# Minibinder variants against a bacterial N-acetyltransferase

Target, a bacterial N-acetyltransferase: MMIDFAFAPASAADFDALLALRLRALRVSLEALGRYDPVRARQRFADHFQPEYCRHIVVNGQRVGCVSLKPVEDGLLIDQFYLQPAWHGRGLGSQVLLALLAEADEQGLPVQVEVLKGSRANGFYQRQGFVLQADGQYDNYYQRPACVAA

Starting minibinder: SDEDEAIIERLLAELREILAGIPELHRRGDFGPAMERLLDAFQRTFARYIDQVNEGEPPPFSSEDMFDIIDMFL

Computed backbone of the complex, before any changes:
């Protein structure tokens, strides 16, 4: 089933909204959230926040997620990819990924992603042509080779 | 699930206990192995939890997300 989504640019003004989205996407319980250190949580997010590469995912005029597609030395890196819990398991994440891969293909660039070891997402990325590049302590590092338009 | 969230909270409590005992574990040489075992257990539990909430679909999570959760509570 195709979900009609669009990207919209994010900005530095979206910091608090994107932090909240990330916490919701990780499904950390409200009780657990009430016991965390909010200063450390903000600082950790701020350390990796690059709004110029971040975009909102929009469905029916609603911001339902985000993703970053940022330039790195050898191509593009997908990170900061989160969806609101209500949108999990509906195929939206796959559609977004495929759209980003199409953008990379238009630029002739490979795409990198870091995936937690042991999660089922590893199999999903392998099926999309991502190849294991490095085996870290907790993450697998994948690259999808550049695809030349036929 | 609520069960996996309870397990994650228990693992976070155990991490706090290890950190509180750092001087004693350091003197005994036990800190590295104990911490490694606990982080490995946390990583396996977190991976299972993520698979349940995402139903096996993107977006991907990484150890950065795992360590951010840990850091929020320590």
């Amino acid at each position: 089933m195709m979900i009609d989504f669009a990207f919209a640019p994010a900005s530095a003004a979206d910091f608090d909204a994107l932090l909240a989205l990330r916490l919701r996407a990780l499904r950390v319980s409200l009780e657990a959230l009430g016991r965390y250190d909010p200063v450390r949580a903000r600082q950790r997010f701020a350390d990796h926040f690059q709004p110029e590469y971040c975009r909102h995912i929009v469905v029916n005029g609603q911001r339902v997620g985000c993703v970053s597609l940022k330039p790195v030395e050898d191509g593009l890196l997908i990170d900061q990819f989160y969806l609101q819990p209500a949108w999990h398991g509906r195929g939206l994440g796959s559609q977004v990924l495929l759209a980003l891969l199409a953008e990379a293909d238009e630029q002739g660039l490979p795409v990198q992603v870091e995936v937690l070891k042991g999660s089922r997402a590893n199999g999903f990325y392998q099926r999309q042509g991502f190849v294991l590049q490095a085996d870290g302590q907790y993450d697998n590092y994948y690259q999808r080779p550049a695809c030349v338009a036929a | 699930s609520d069960e996996d969230e309870a397990i994650i909270e228990r693992l976070l409590a155990e991490l706090r206990e290890i950190l509180a005992g750092i001087p004693e574990l350091h003197r005994r040489g036990d800190f590295g192995p104990a911490m490694e075992r606990l982080l490995d257990a946390f990583q396996r539990t977190f991976a299972r939890y993520i698979d349940q909430v995402n139903e096996g679909e993107p977006p991907p999570f990484s150890s950065e997300d795992m360590f951010d959760i840990i850091d929020m509570f320590l």

All structures and binding effects described here are computed predictions that only experiments could confirm.

## 1. Phe46→Val + Phe67→Gln + Ile69→Met

Predicted affinity decreases sharply relative to the starting design, which is the first baseline. There, binder Phe46 rests against target Leu116, Phe67 against target Tyr138, and Ile69 against target Leu26 and Val28. The mutant cannot be placed reliably. Losing the aromatic rings may weaken the hydrophobic interface, but no swap is tested alone.

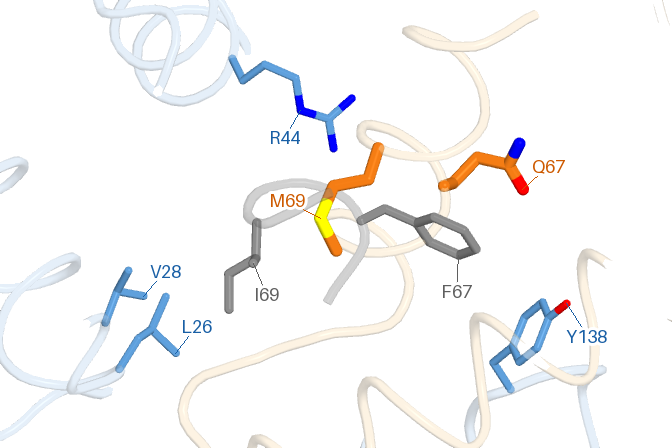
Ile69→Met and Phe67→Gln, overlaid on the baseline pose, with old side chains gray, new ones orange, and target Leu26, Val28, Arg44 and Tyr138 blue. These views use one predicted model apiece and draw its polar contacts as dashes; some don't hold up in repeat predictions, and the text doesn't count them.

## 2. Glu5→Gln + Pro58→Thr + Asp65→Trp

These swaps are predicted to diminish binding. Binder Trp65 still reaches target Leu26 and Tyr82, but a neutral ring cannot replace the aspartate's salt bridge to target Arg22. Binder Thr58 keeps target Phe124, loses Gly93 and hydrogen-bonds through its backbone to Tyr125, while binder Gln5 meets target Ala32. The lost charge pair is one plausible cost.

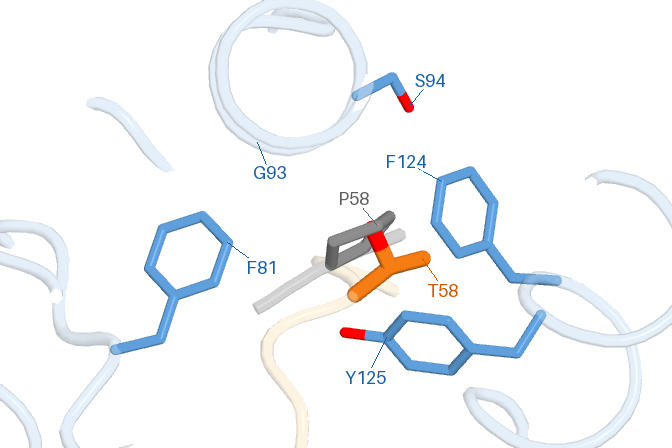
Pro58→Thr beside target Gly93, Phe124 and Tyr125.

## 3. Glu5→Asp + Gly56→Asn + Ser63→Thr

This mutant is computed to be strongly unfavorable, and no dependable complex emerges. Binder Glu5 and Gly56 only graze the target in the baseline, whereas Ser63 lies against target Tyr138 and hydrogen-bonds to Asp139. Threonine's extra methyl may crowd that spot, or the loop may need glycine's flexibility.

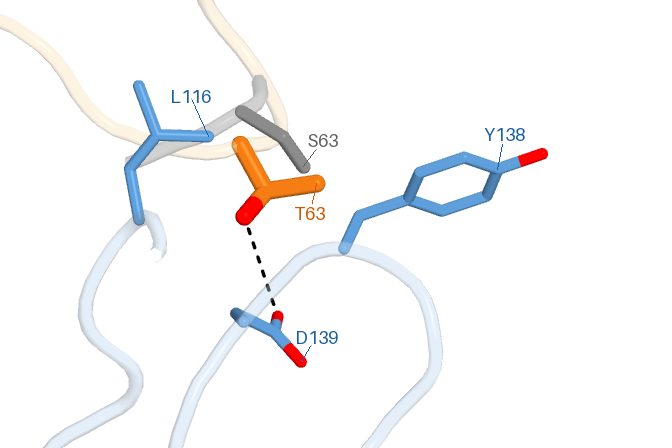
Ser63→Thr with target Leu116, Tyr138 and Asp139.

## 4. Asn54→Asp

With this single swap, predicted affinity decreases. Binder Asn54 hydrogen-bonds to target His88, while Asp54 loses that bond and only brushes target Arg120. The side chains are nearly the same size, which suggests that the site prefers a neutral amide, able to donate a hydrogen bond, over a carboxylate.

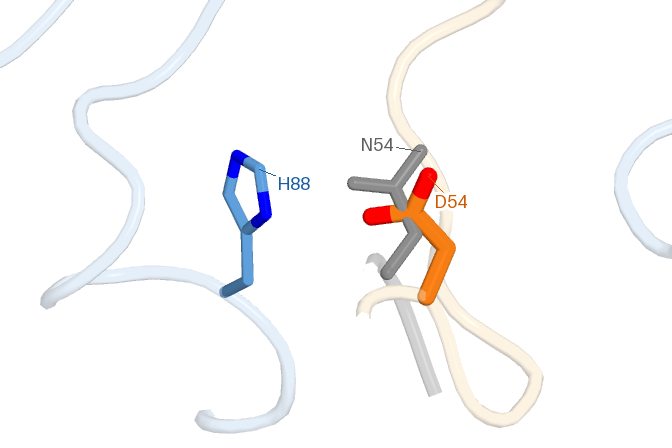
Asn54→Asp next to target His88.

## 5. Ala47→Phe + Val53→Tyr + Ser63→Arg

The combination is predicted to diminish binding greatly, leaving its bound position uncertain. In the baseline, binder Ala47 skims the target's Leu116–Ser119 stretch, Val53 contacts target Arg27 and His88, and Ser63 bonds to target Asp139. Every replacement is much larger, so crowding is a reasonable guess.

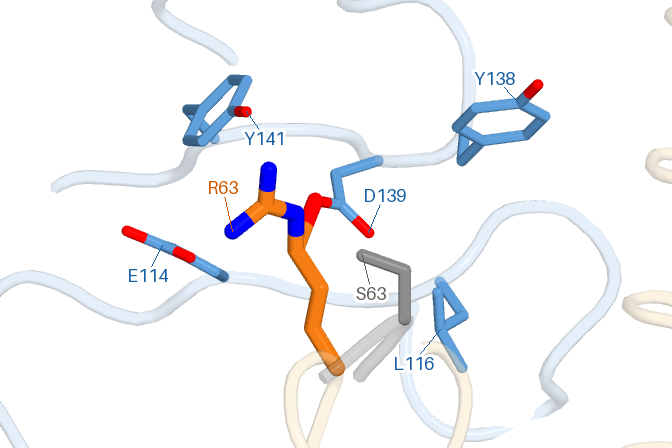
Ser63→Arg among target Glu114, Leu116, Tyr138 and Asp139.

## 6. Glu57→Lys + Glu64→Thr + Asp68→Leu

Predicted affinity decreases steeply, and the mutant has no trustworthy placement. Binder Glu57 had hydrogen-bonded to the backbone of target Gly91, Glu64 to target His48, and Asp68 had formed salt bridges with target Arg22 and Arg44. Leucine cannot pair with those arginines, though losing any of these acids could contribute.

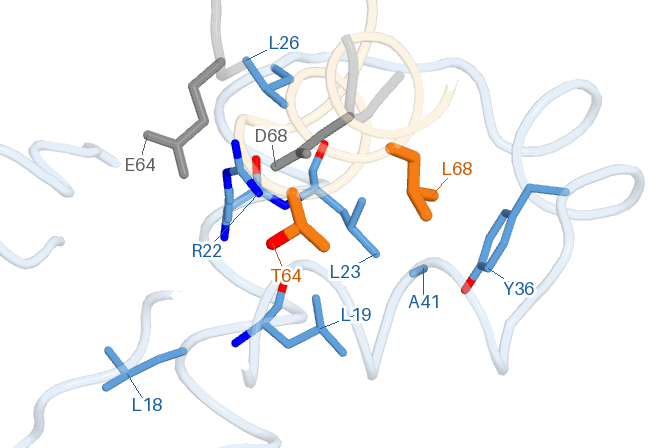
Glu64→Thr and Asp68→Leu, overlaid on the baseline pose, near target Arg22, Leu23 and Ala41.

## 7. Asp71→Pro

Proline here is computed to be unfavorable. Binder Asp71 holds target Arg40 through a salt bridge and a backbone hydrogen bond, and leans on Arg44. Binder Pro71 merely touches target Arg40. Proline removes the charge and may also distort the helix end, since binder Phe73 loses contact with target Tyr36.

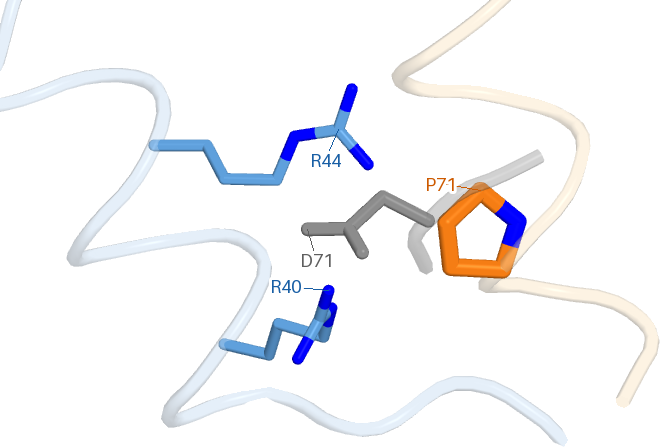
Asp71→Pro facing target Arg40 and Arg44.

## 8. Glu9→Asp + Tyr49→Asp + Glu57→Asp

A large decrease in affinity is predicted, with no credible bound structure. In the baseline, binder Tyr49 and Glu57 hydrogen-bond to the target backbone at Arg27 and Gly91 respectively, while binder Glu9 is peripheral. Aspartate may be too short to reach either backbone partner.

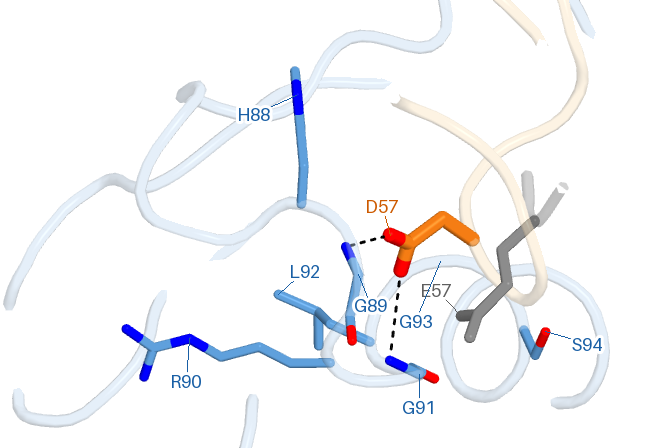
Glu57→Asp along the target's His88–Ser94 segment.

## 9. Gln43→Met + Ser62→Met + Ser63→Asn

Together these swaps are predicted to diminish binding severely, and the new contacts cannot be assigned. Methionine cannot reproduce the hydrogen bond from binder Gln43 to the backbone of target Lys117. The other swaps enlarge small residues that sit against target Glu114, Tyr138 and Asp139, so both lost polarity and added bulk may matter.

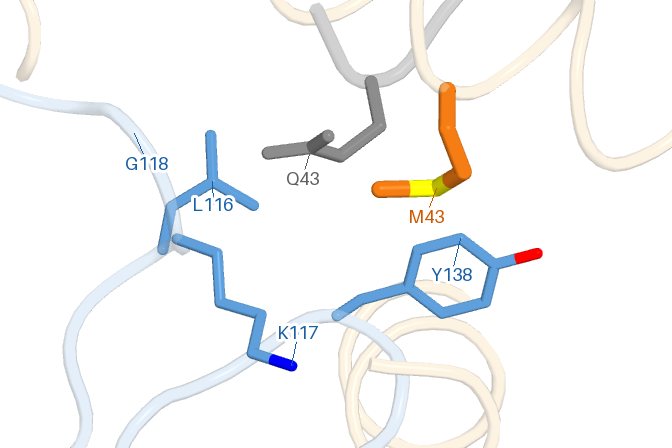
Gln43→Met, overlaid on the baseline pose, with target Leu116, Lys117, Gly118 and Tyr138.

## 10. Tyr49→His

Predicted affinity is essentially unchanged, so the baseline keeps tyrosine. Binder His49 preserves the hydrogen bond to the backbone of target Arg27 and adds one to that of Leu26. Either polar ring appears able to serve this stretch of backbone.

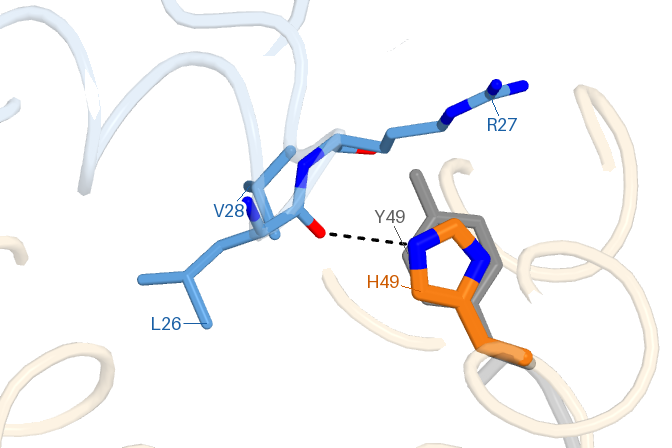
Tyr49→His beside target Leu26, Arg27 and Val28.

## 11. Asp51→Glu + Glu57→Ile + Met72→Glu

This set is computed to be highly unfavorable and yields no reliable binding mode. Binder Met72 normally nestles among target Leu23, Tyr36 and Ala41, where burying a charge would probably be costly. Isoleucine also lacks the group that bonds binder Glu57 to target Gly91, and lengthening binder Asp51 could disturb its fit at target Ser119 and Arg120.

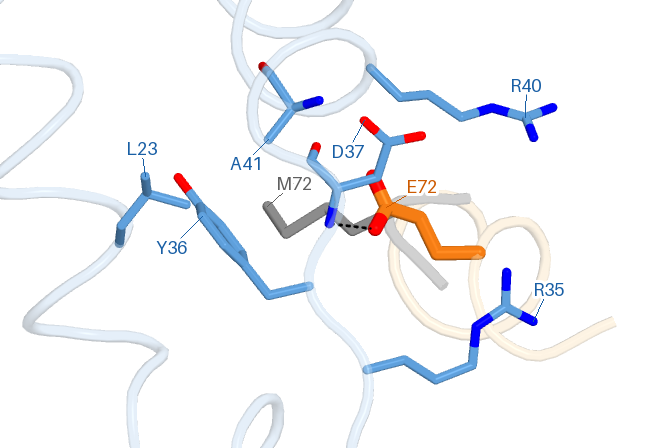
Met72→Glu among target Leu23, Tyr36, Asp37 and Ala41.

## 12. Gln43→Arg + Val53→Lys + Pro59→Ile

Predicted affinity increases, and this mutant becomes the baseline. Binder Arg43 keeps glutamine's bond to the backbone of target Lys117 and its contact with Tyr138, and now also lies along target Leu116 and Lys117. The backbone of binder Lys53 adds a hydrogen bond to target Arg27.

Binder Ile59 meets target His88, where proline had touched target Phe81, Tyr82 and Leu83. Nearby, binder Glu57 trades target Gly89 and Gly91 for Leu83 and His88. Arginine's broader contact may help, but the gain belongs to the swaps as a group.

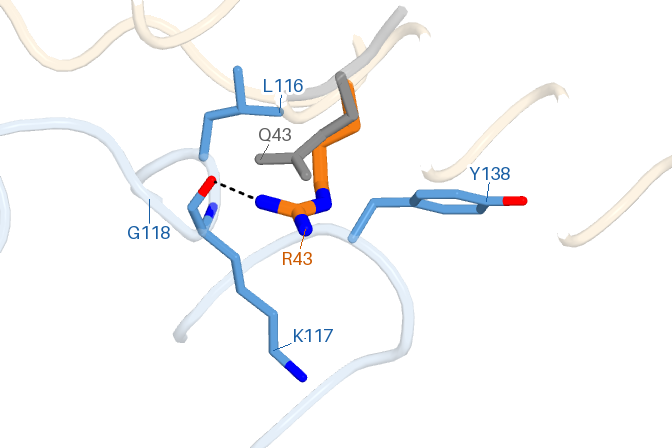
Gln43→Arg with target Leu116, Lys117, Gly118 and Tyr138.

## 13. Pro23→Arg

This swap is predicted to boost binding and is carried forward. Neither residue at binder position 23 makes a lasting target contact, so direct interactions do not explain it. Elsewhere in the first helix, binder Arg16 gains contacts with target Ala32 and Leu33, while binder Ile8 and Glu9 release Leu33. Replacing proline may let that helix settle differently.

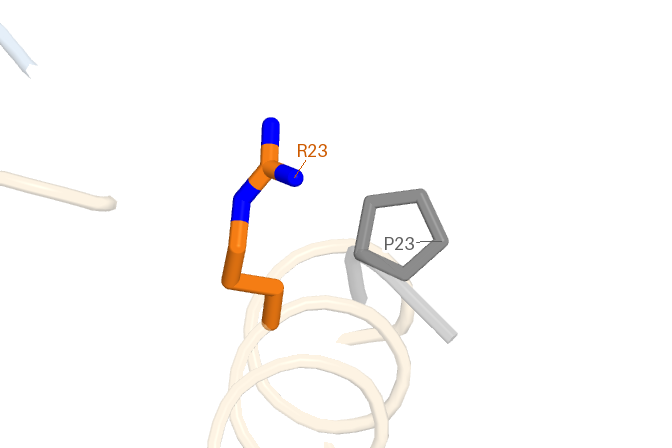
Pro23→Arg, with the previous binder overlaid on the new pose and no target residue close enough to draw.

## 14. Lys53→Val + Glu64→Tyr + Ile69→Val

The mutant is computed to be favorable, and all its swaps enter the baseline. Binder Tyr64 gives up glutamate's hydrogen bond to target His48, but rests against His48 and Arg22 and hydrogen-bonds with target Arg44. Restoring binder Val53 removes a positive charge beside target Arg27, which may relieve repulsion. Binder Val69 only skims target Leu26, where isoleucine made firmer contact. The individual contributions cannot be separated.

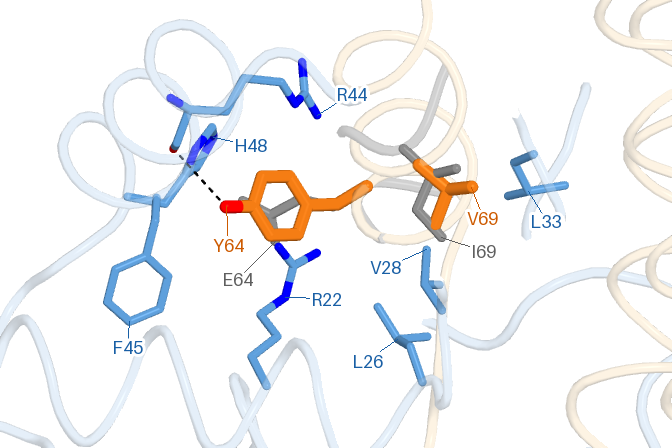
Glu64→Tyr and Ile69→Val with target Arg22, Leu26, Val28, Arg44 and His48.

## 15. Pro60→Ala

Predicted affinity decreases with alanine. The ring of binder Pro60 fits against target Phe81, Val113 and Tyr125, which alanine's methyl hardly reaches. Proline probably helps by filling this hydrophobic patch, and perhaps by stiffening the loop.

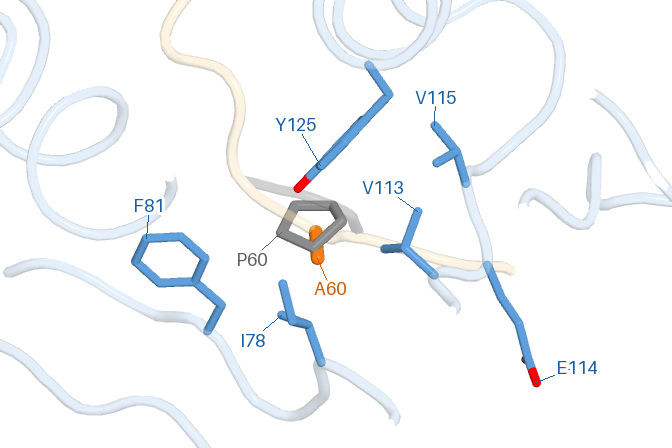
Pro60→Ala among target Phe81, Val113 and Tyr125.

## 16. Glu5→Ala + Val53→Trp + Ser62→Leu

These swaps are predicted to diminish binding substantially. Binder Trp53 still touches target Arg27, but its backbone no longer bonds to target His88, and nearby binder Tyr49 and Ile50 lose target Leu26 and Ser119 respectively. Binder Leu62 retains the contact with target Glu114, and position 5 stays peripheral. Tryptophan's bulk may displace the second helix, though it is not tested alone.

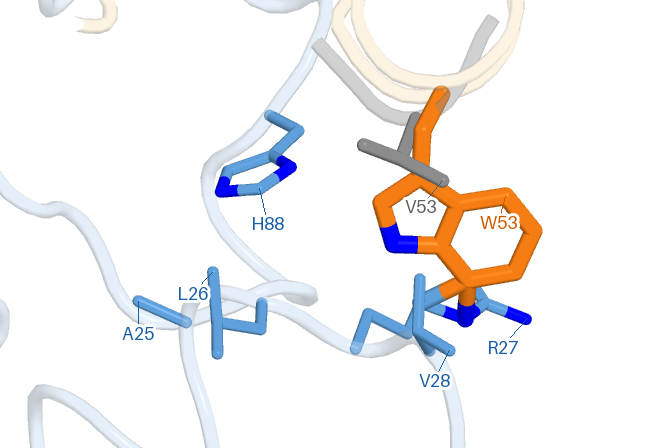
Val53→Trp near target Leu26, Arg27 and His88.

## 17. Met72→Trp

The computed effect is about neutral, and methionine stays. Binder Trp72 keeps the contacts with target Leu23, Tyr36 and Ala41 and the backbone bond to Asp37, and also reaches target Leu26. Losses elsewhere, including binder Ile59's contact with target Leu83, may offset that addition. The site seems to accept either large hydrophobic residue.

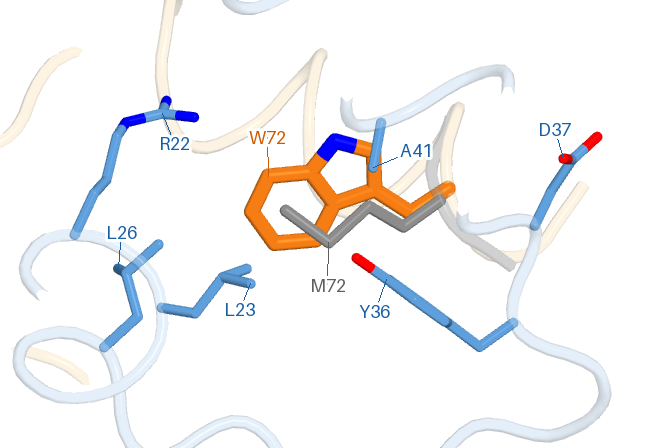
Met72→Trp among target Leu23, Leu26, Tyr36 and Ala41.

## The best design

Mutant 14 is the best overall, with predicted binding far better than that of the start. It carries Pro23→Arg + Gln43→Arg + Pro59→Ile + Glu64→Tyr + Ile69→Val, and its interface is modelled with confidence.

Final sequence: SDEDEAIIERLLAELREILAGIRELHRRGDFGPAMERLLDAFRRTFARYIDQVNEGEPIPFSSYDMFDVIDMFL

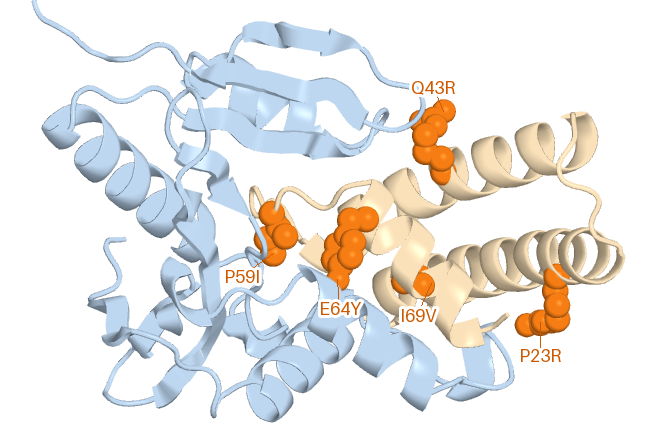
The final complex, with the target pale blue, the binder pale orange, and side chains that differ from the start as orange spheres.

## What this target wants from a binder

On the binder's last helix, the predictions favor acids facing the target's arginines: Asp65 and Asp68 for target Arg22, Asp68 for target Arg44, and Asp71 for target Arg40. They also favor large nonpolar side chains, with Met or Trp at binder position 72 against target Leu23 and Tyr36. The best design retains binder Phe46 on target Leu116, Phe67 on target Tyr138, and the untested Phe61 and Phe73.

In the binder's loop, proline at 60 is preferred over alanine against target Phe81, Val113 and Tyr125. Favored polar groups include an amide at 54, Tyr or His at 49 for the backbone of target Arg27, Glu57 for the backbone around target Gly91, and a small Ser63 for target Asp139. Binder Arg23 seems to help indirectly, while Arg43, Ile59, Tyr64 and Val69 are supported only in combinations.

The predictions argue directly against aspartate at binder position 54, alanine at 60 and proline at 71. Less certainly, because the evidence comes from combined swaps, they argue against large aromatics at 53, larger residues at 62 or 63, replacing Glu57, removing the acids at 65 or 68, and placing an acid at 72.